# Nanobody contacts with the glutaredoxin-like protein NrdH

Target, NrdH: MLTVYSKPNCIQCEMTKMWLNRNKIKYETVDVSEHPEKLEEIKLNGFQQLPVVALDDHFENAWSGFNLDRLEEFKESR

Starting nanobody binder, numbered sequentially along its chain: EVQLVESGGGVVQPGGSLRLSCVASRIIAPDNFMAWYRQTPGNQRDWLATILTPGLPAYADSVKGRFTVSRDNAKNTVYLQMNSLRPEDTALYYCRDVDYDYWGQGTLVTVSS

Here is the predicted structure of the unmutated complex.
């Protein structure tokens, strides 16, 4: 299950969600402005921008920002 | 059938600028993801930038701050403004309609002193 860590008024967060919706890929959203512990976890894993996209709550293969290569790689692996 | 045609490539010195254009042969959906890629010999095509609507661009880290993607739906055209060009930007540049997986034939950019 993909988790999209996002915040309000985030252009790349919106683009990422729209791409996932367009491609009918299921995901859950976490608003880090309401979950400061998740924001700190993201920073501790080396991410400094949103969105952060992670599979099964593992940050080992996560990415940040709108990243078409990563999104398409995930779509192809399904 | 949609055909994408890139133009604006050429030879430029390091630090220079170029503007690439990608013209579609038919009206493309105004909210399709449109993207730019580049390819060097022996390598995969690398994603550079995507634009969904005029206000929703995104960039790969390697070009952020130097390249700007823009879109004019009235002209069925996508642009890539490339500034502060470096020799490693030398490549064949492709336009793509991501939603339909249409690719152009590419335009060559060479950055050399």
């Amino acid at each position: 299950m993909l988790t999209v860590y996002s915040k309000p008024n985030c252009i790349q967060c919106e683009m990422t969600k729209m791409w996932l919706n367009r491609n009918k890929i299921k995901y859950e959203t976490v608003d880090v402005s309401e979950h400061p512990e998740k924001l700190e976890e993201i920073k501790l894993n080396g991410f400094q921008q949103l969105p952060v996209v992670a599979l099964d709550d593992h940050f080992e293969n996560a990415w940040s920002g709108f990243n078409l290569d990563r999104l398409e790689e995930f779509k192809e692996s399904r | 059938e949609v055909q994408l045609v890139e133009s604006g490539g050429g030879v430029v010195q390091p630090g220079g600028s170029l503007r690439l254009s990608c013209v579609a042969s038919r009206i493309i959906a105004p909210d399709n993801f449109m993207a730019w890629y580049r390819q060097t010999p022996g390598n995969q095509r690398d994603w550079l930038a995507t634009i969904l609507t005029p206000g929703l661009p995104a960039y790969a880290d390697s070009v952020k701050g130097r390249f700007t993607v823009s879109r004019d739906n009235a002209k069925n055209t996508v642009y890539l403004q490339m500034n502060s060009l470096r020799p490693e930007d030398t490549a064949l540049y492709y336009c793509r309609d991501v939603d339909y997986d249409y690719w152009g034939q590419g335009t060559l950019v060479t950055v050399s002193s």

Every structure and outcome here is a prediction, and none rests on measurement.

## CDR2 and CDR1 at the target's methionines

The first variant makes the mutation L56M in the binder's CDR2, where Leu56 rests against target Ile11 and Met15. Looking at L56M, the predicted binding verdict is strongly favorable, and this variant becomes the incumbent, the best design so far. Met56 keeps both partners and reaches target Glu14. Binder Phe33 also gains contact with target Met15 and Arg22, and binder Ala58 with target Gln12. The longer, unbranched side chain probably follows the helix surface more closely.

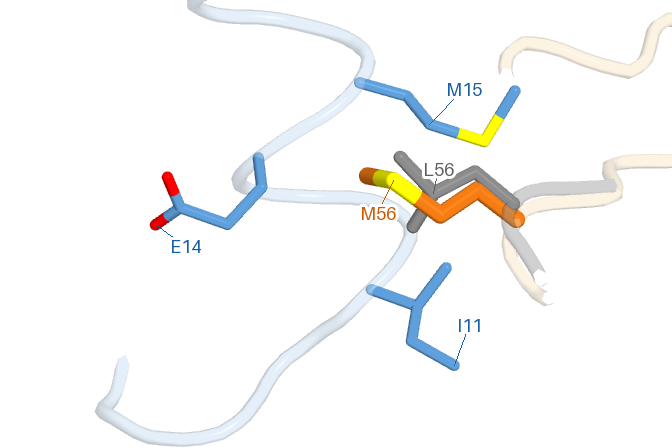
L56M beside target Ile11, Glu14 and Met15, with the old side chain gray, the new one orange and target residues blue. Throughout, dashed lines are the polar contacts of just the one model drawn; the text goes by what most predictions agree on, which may be fewer bonds.

F33L and L52D come together. In CDR1, Phe33 spans target Met15, Met18, Trp19, Arg22 and Phe66, while Leu52 in CDR2 covers the same methionines. Predicted binding after this pair is greatly reduced, and the incumbent stays. No reliable bound arrangement emerges. Burying a carboxylate against methionines is a plausible cost, though the loss of the ring may also matter.

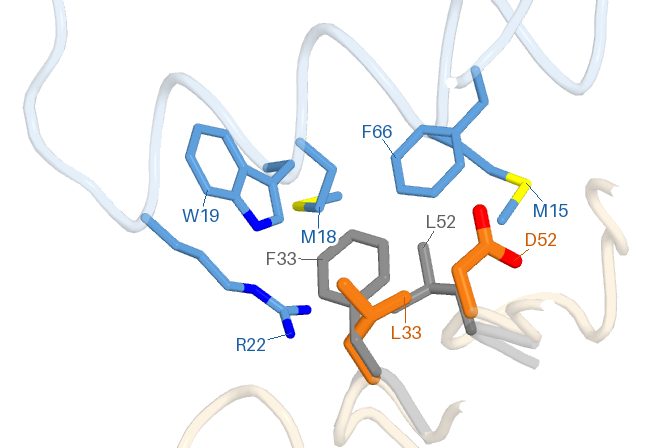
F33L and L52D laid onto the earlier design's pose, with target Met15, Met18, Trp19, Arg22 and Phe66.

D31T and L52S again alter Leu52, along with CDR1's Asp31, which holds target Arg22 through a salt bridge and a backbone hydrogen bond. As a result of these mutations, much predicted affinity is lost. The complex has no dependable model. Threonine removes a charge and serine removes hydrophobic cover, so either could be responsible.

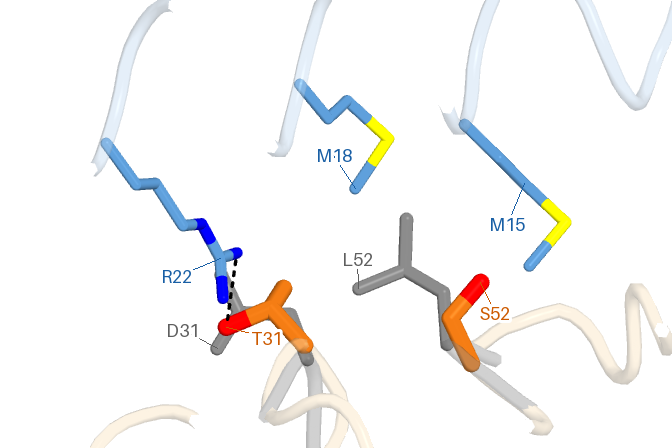
D31T and L52S near target Met15, Met18 and Arg22.

## CDR3, CDR1 and the target's charged residues

V98L and D99E lengthen neighboring CDR3 side chains: Val98 lies against target Leu68, and Asp99 pairs with target Arg22. The computed verdict is neutral, so neither is kept. Leu98 still meets Leu68, but Glu99 only grazes Arg22. Binder Trp47 gains contact with target Asp69, while binder Ala58 leaves target Gln12. These shifts may roughly cancel.

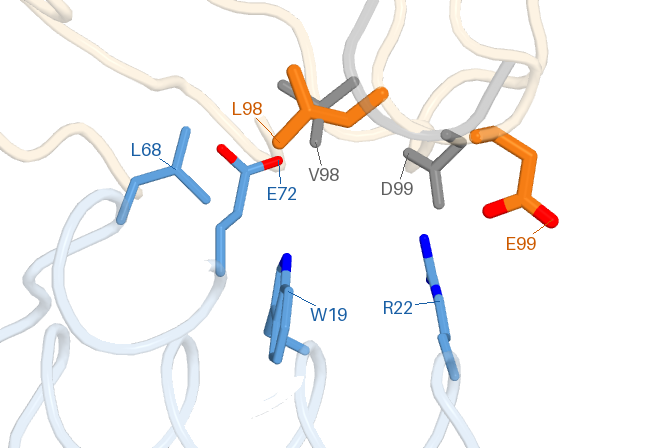
V98L and D99E with target Trp19, Arg22, Leu68 and Glu72.

N32D and R96K change Asn32, a CDR1 residue on the fringe of target Arg22, and Arg96, which forms a salt bridge from CDR3 to target Glu72. Modelled binding afterward is sharply reduced. Lys96 keeps the bridge and Asp32 remains peripheral, so the contacts do not explain the drop.

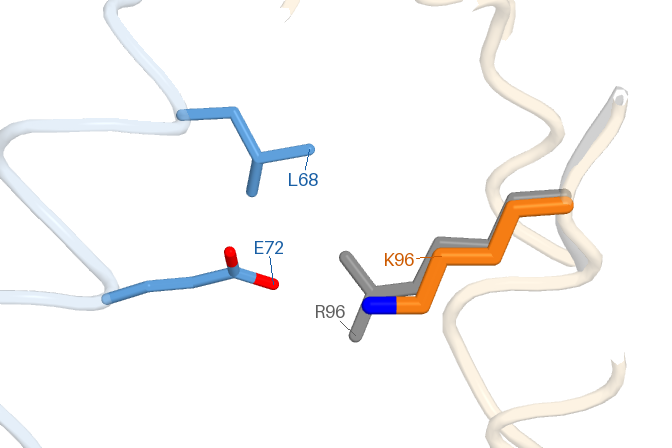
R96K near target Leu68 and Glu72.

N32W alone replaces that same asparagine beside target Arg22. As a result, predicted affinity is lost. Tryptophan makes little more contact than asparagine did. The cause is unclear, although asparagine may help shape the loop.

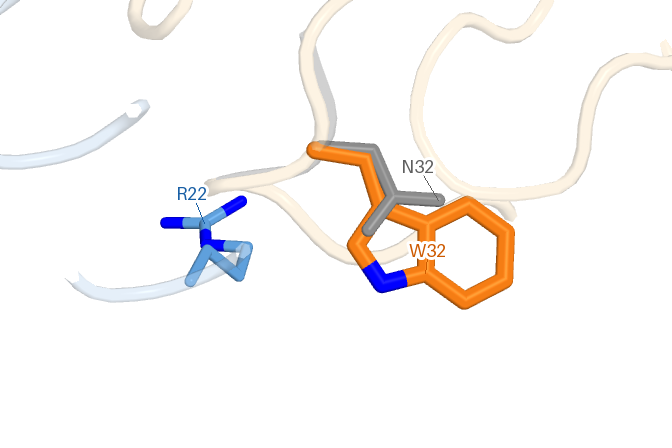
N32W beside target Arg22.

## The CDR2 rim and the hydrophobic patch

G55L and P57K flank binder Met56. Gly55 skims target Ile11, and Pro57 skims Ile11 and Met15. Looking at this pair, the predicted verdict is neutral, and the incumbent stands. Both new residues stay marginal, which probably explains the tolerance. Elsewhere, binder Trp47 gains a backbone hydrogen bond to target Asp69, and binder Phe33 loses target Met15.

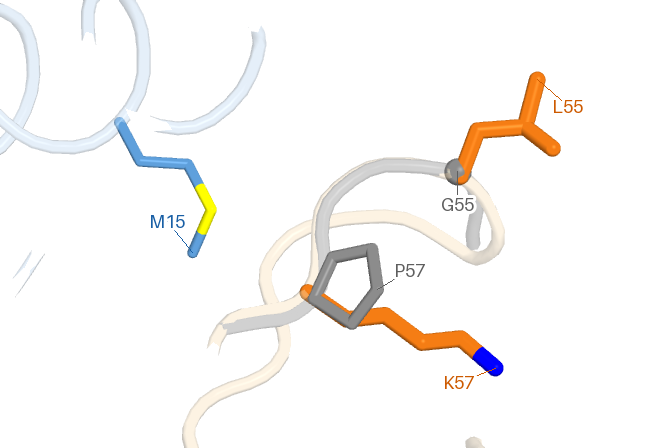
G55L and P57K near target Met15.

A35F enlarges a CDR1 alanine that lightly brushes target Leu68. Expected binding after A35F is much reduced. The variant cannot be placed on the target with confidence, perhaps because a phenyl ring overfills a space suited to a methyl group.

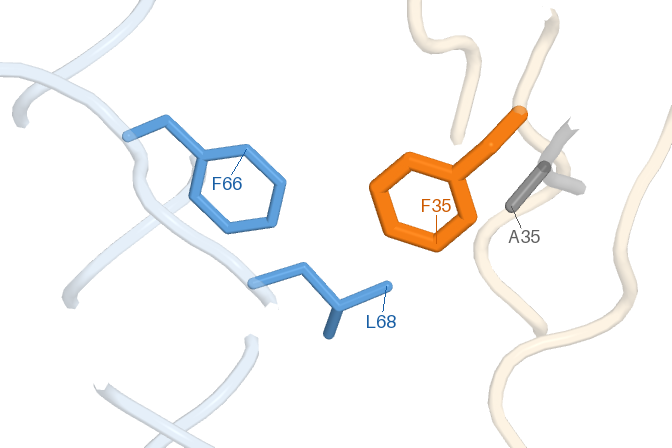
A35F near target Phe66 and Leu68.

F33M and L52V return to Phe33, spread across target Met15, Met18, Trp19, Arg22 and Phe66, and to Leu52, over the methionines. As a result of this pair, predicted affinity is gained, and both join L56M in the new incumbent. Met33 now leans only on target Trp19, and Val52 on target Met15. In the binder's framework, Trp47 makes a backbone hydrogen bond to target Asp69, although Asp46 also approaches that like charge.

Smaller side chains that remain hydrophobic may let the binder settle more comfortably, even with less direct contact of their own. Neither mutation is tested alone, so the credit belongs to the pair.

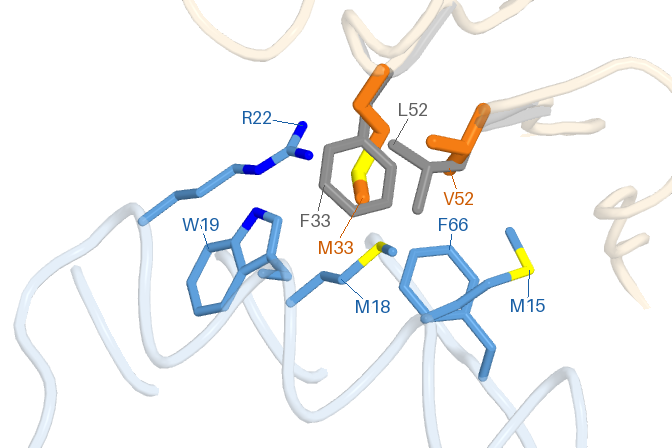
F33M and L52V with target Met15, Met18, Trp19, Arg22 and Phe66.

## The salt bridges and the loop edges

D99Y replaces the CDR3 aspartate that pairs with target Arg22. The modelled binding verdict is unfavorable. Tyr99 lies against the arginine but offers no countercharge, and binder Asp31 loses both its salt bridge and its backbone hydrogen bond there. The aspartates seem to cooperate in holding Arg22.

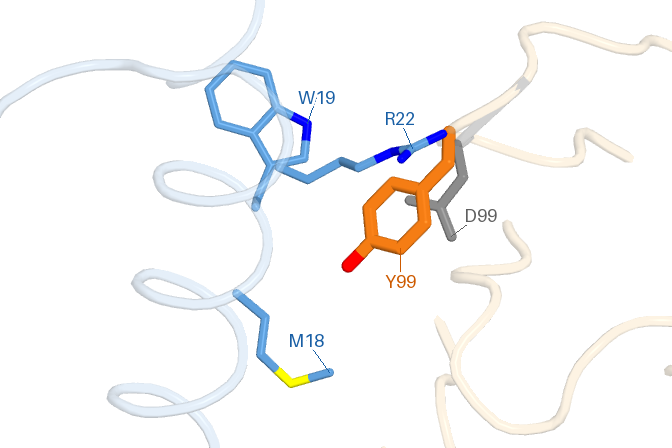
D99Y with target Met18, Trp19 and Arg22.

P30D and G55A affect CDR1's Pro30, which has no lasting target contact, and Gly55, at the edge of target Ile11. Predicted binding afterward is essentially unchanged, and neither is carried forward. Asp30 finds no steady partner and Ala55 stays marginal, so they presumably have little to gain or lose.

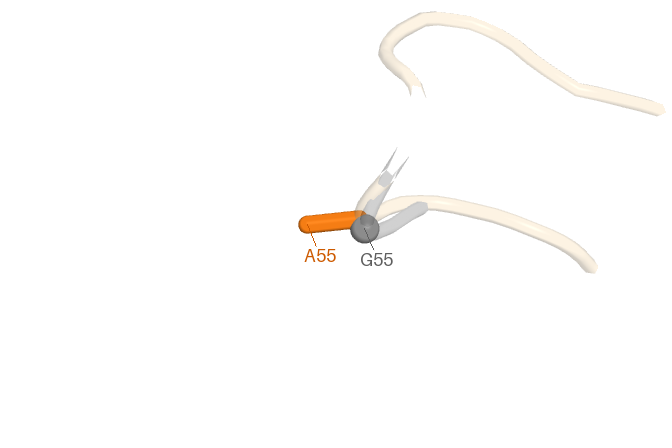
G55A, with no target residue close enough to be drawn.

R96I exchanges the binder arginine paired with target Glu72 for a branched hydrocarbon. As a result, a great deal of predicted affinity is lost. No convincing pose remains. This isolated mutation shows that the model depends on Arg96, probably for both its charge and its reach.

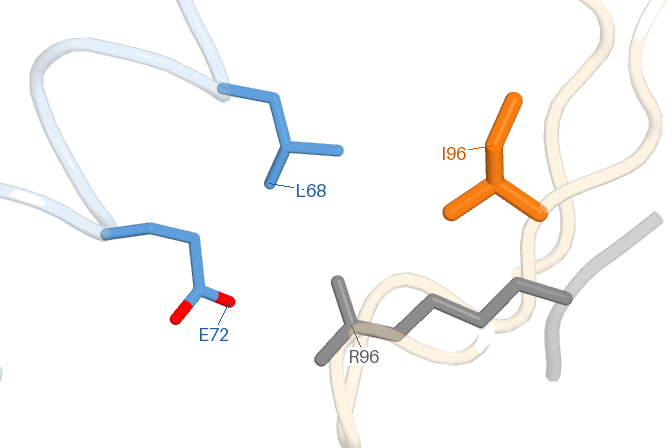
R96I near target Leu68 and Glu72.

G55P and M56V alter Gly55, beside target Ile11, and Met56, which in the incumbent covers target Ile11, Met15 and Met18. Looking at this pair, the computed verdict is strongly unfavorable. The binding geometry becomes uncertain. Variants with leucine or alanine at position 55 are tolerated, so proline's backbone restriction or valine's short reach is a likelier cause than the loss of glycine itself.

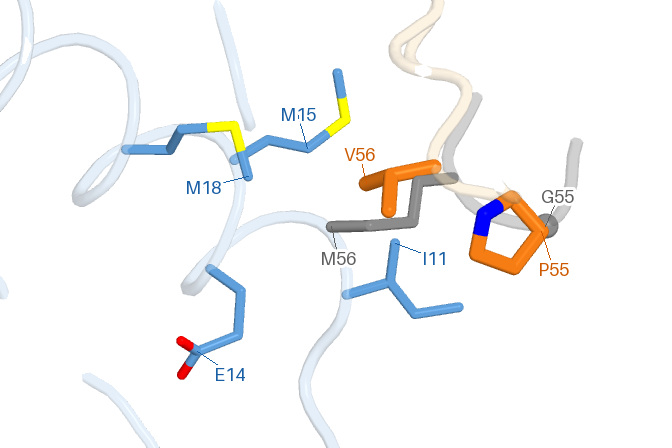
G55P and M56V with target Ile11, Glu14, Met15 and Met18.

D31L replaces the CDR1 aspartate that grips target Arg22 by both side chain and backbone. Predicted binding after D31L is reduced. The backbone hydrogen bond survives but the salt bridge does not, suggesting that the charge makes its own contribution.

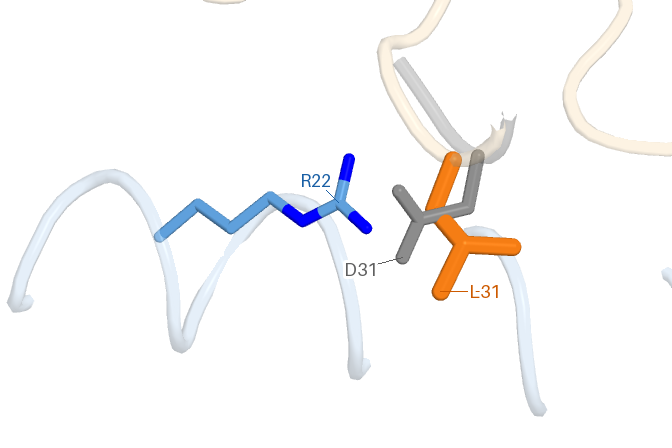
D31L beside target Arg22.

## Around the target's Phe66 and Arg22

N32H and T50D change Asn32, close to target Arg22, and CDR2's Thr50, which nestles against target Met15 and Phe66. As a result, expected affinity falls steeply. The model offers no trustworthy complex. A carboxylate is poorly suited to those nonpolar neighbors, but every variant replacing Asn32 also fares worse, so the blame cannot be assigned.

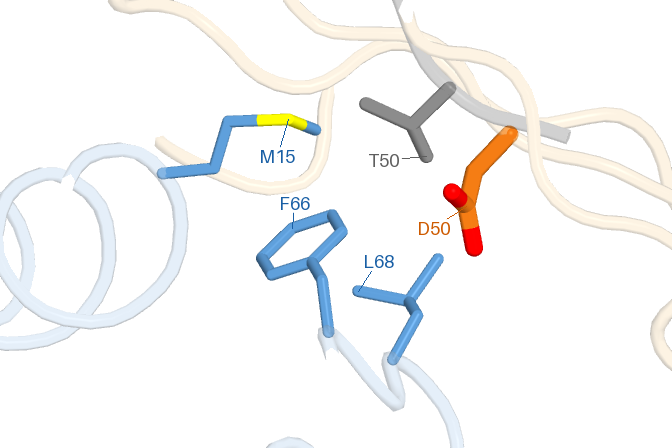
T50D near target Met15, Phe66 and Leu68.

A58G and D99E remove the CDR2 methyl group touching target Met15 and Phe66, and lengthen the CDR3 partner of target Arg22. The predicted verdict is unfavorable. Gly58 largely withdraws from its neighbors, while Glu99 keeps the salt bridge. Binder Met56 gains target Glu14, and binder Val98 loses target Leu68. The missing methyl is a reasonable suspect, since D99E also appears in a neutral variant, though on a different incumbent.

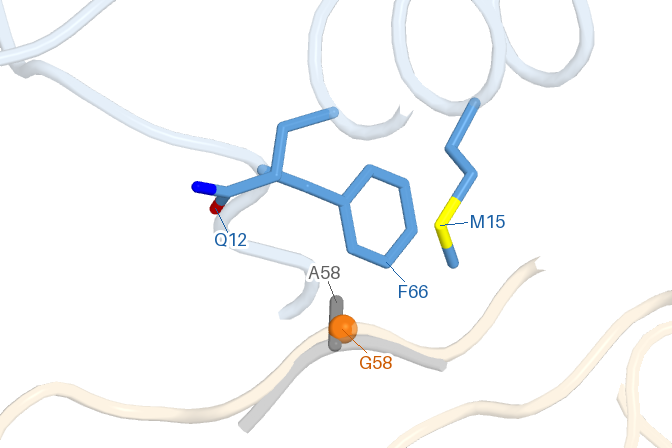
A58G near target Gln12, Met15 and Phe66.

D31W and R96N replace the binder's Asp31 and Arg96, partners of target Arg22 and Glu72 respectively. Modelled binding afterward is greatly reduced, and the incumbent is retained. The variant finds no well-defined position on the target. Both charges are gone, and the result agrees with the losses from D31L and R96I individually.

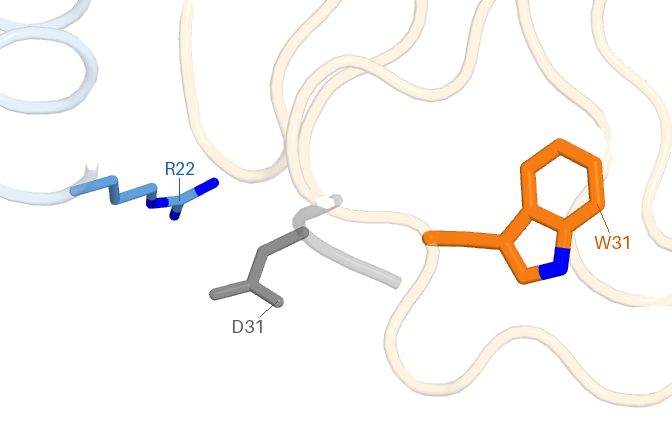
D31W laid onto the earlier design's pose, beside target Arg22.

## The complete interface

The best design overall carries L56M, F33M and L52V. It is predicted to bind far better than the start, and its interface is modelled with confidence.

Final binder: EVQLVESGGGVVQPGGSLRLSCVASRIIAPDNMMAWYRQTPGNQRDWLATIVTPGMPAYADSVKGRFTVSRDNAKNTVYLQMNSLRPEDTALYYCRDVDYDYWGQGTLVTVSS

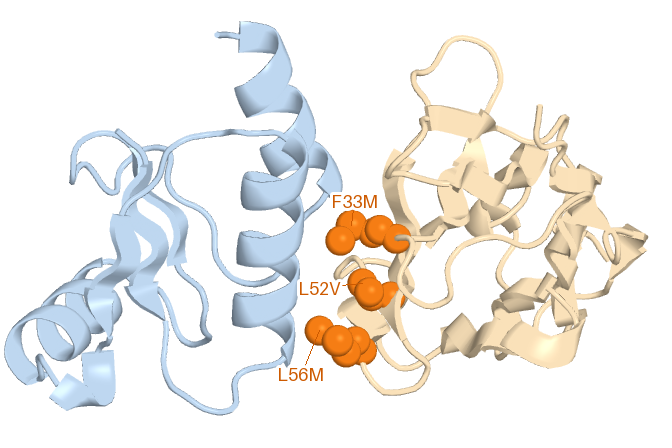
The whole final complex, with the target pale blue, the binder pale orange and the side chains that differ from the start as orange spheres.

The predictions favor closely fitted, mostly nonpolar cover for the target's hydrophobic surface. Binder Met56 reaches across target Ile11, Met15 and Met18, while binder Met33 and Val52, favored as a pair, meet target Trp19 and Met15. The binder's small Thr50 and Ala58 fit against target Met15 and Phe66. Binder Trp47 covers target Phe66, Asn67 and Leu68 and makes a backbone hydrogen bond to target Asp69, with binder Tyr37 and Val98 also touching that leucine.

The predictions also favor complementary charges: acidic residues at binder positions 31 and 99 for target Arg22, and arginine at 96 for target Glu72. They argue against removing those charges, adding a bulky ring at binder position 35 or replacing binder Asn32. On evidence from paired mutations only, they also discourage charged or small polar residues at binder position 52, aspartate at 50, glycine at 58, and proline at 55 with valine at 56. Binder positions 30, 55 and 57 accept some substitutions, but without predicted benefit.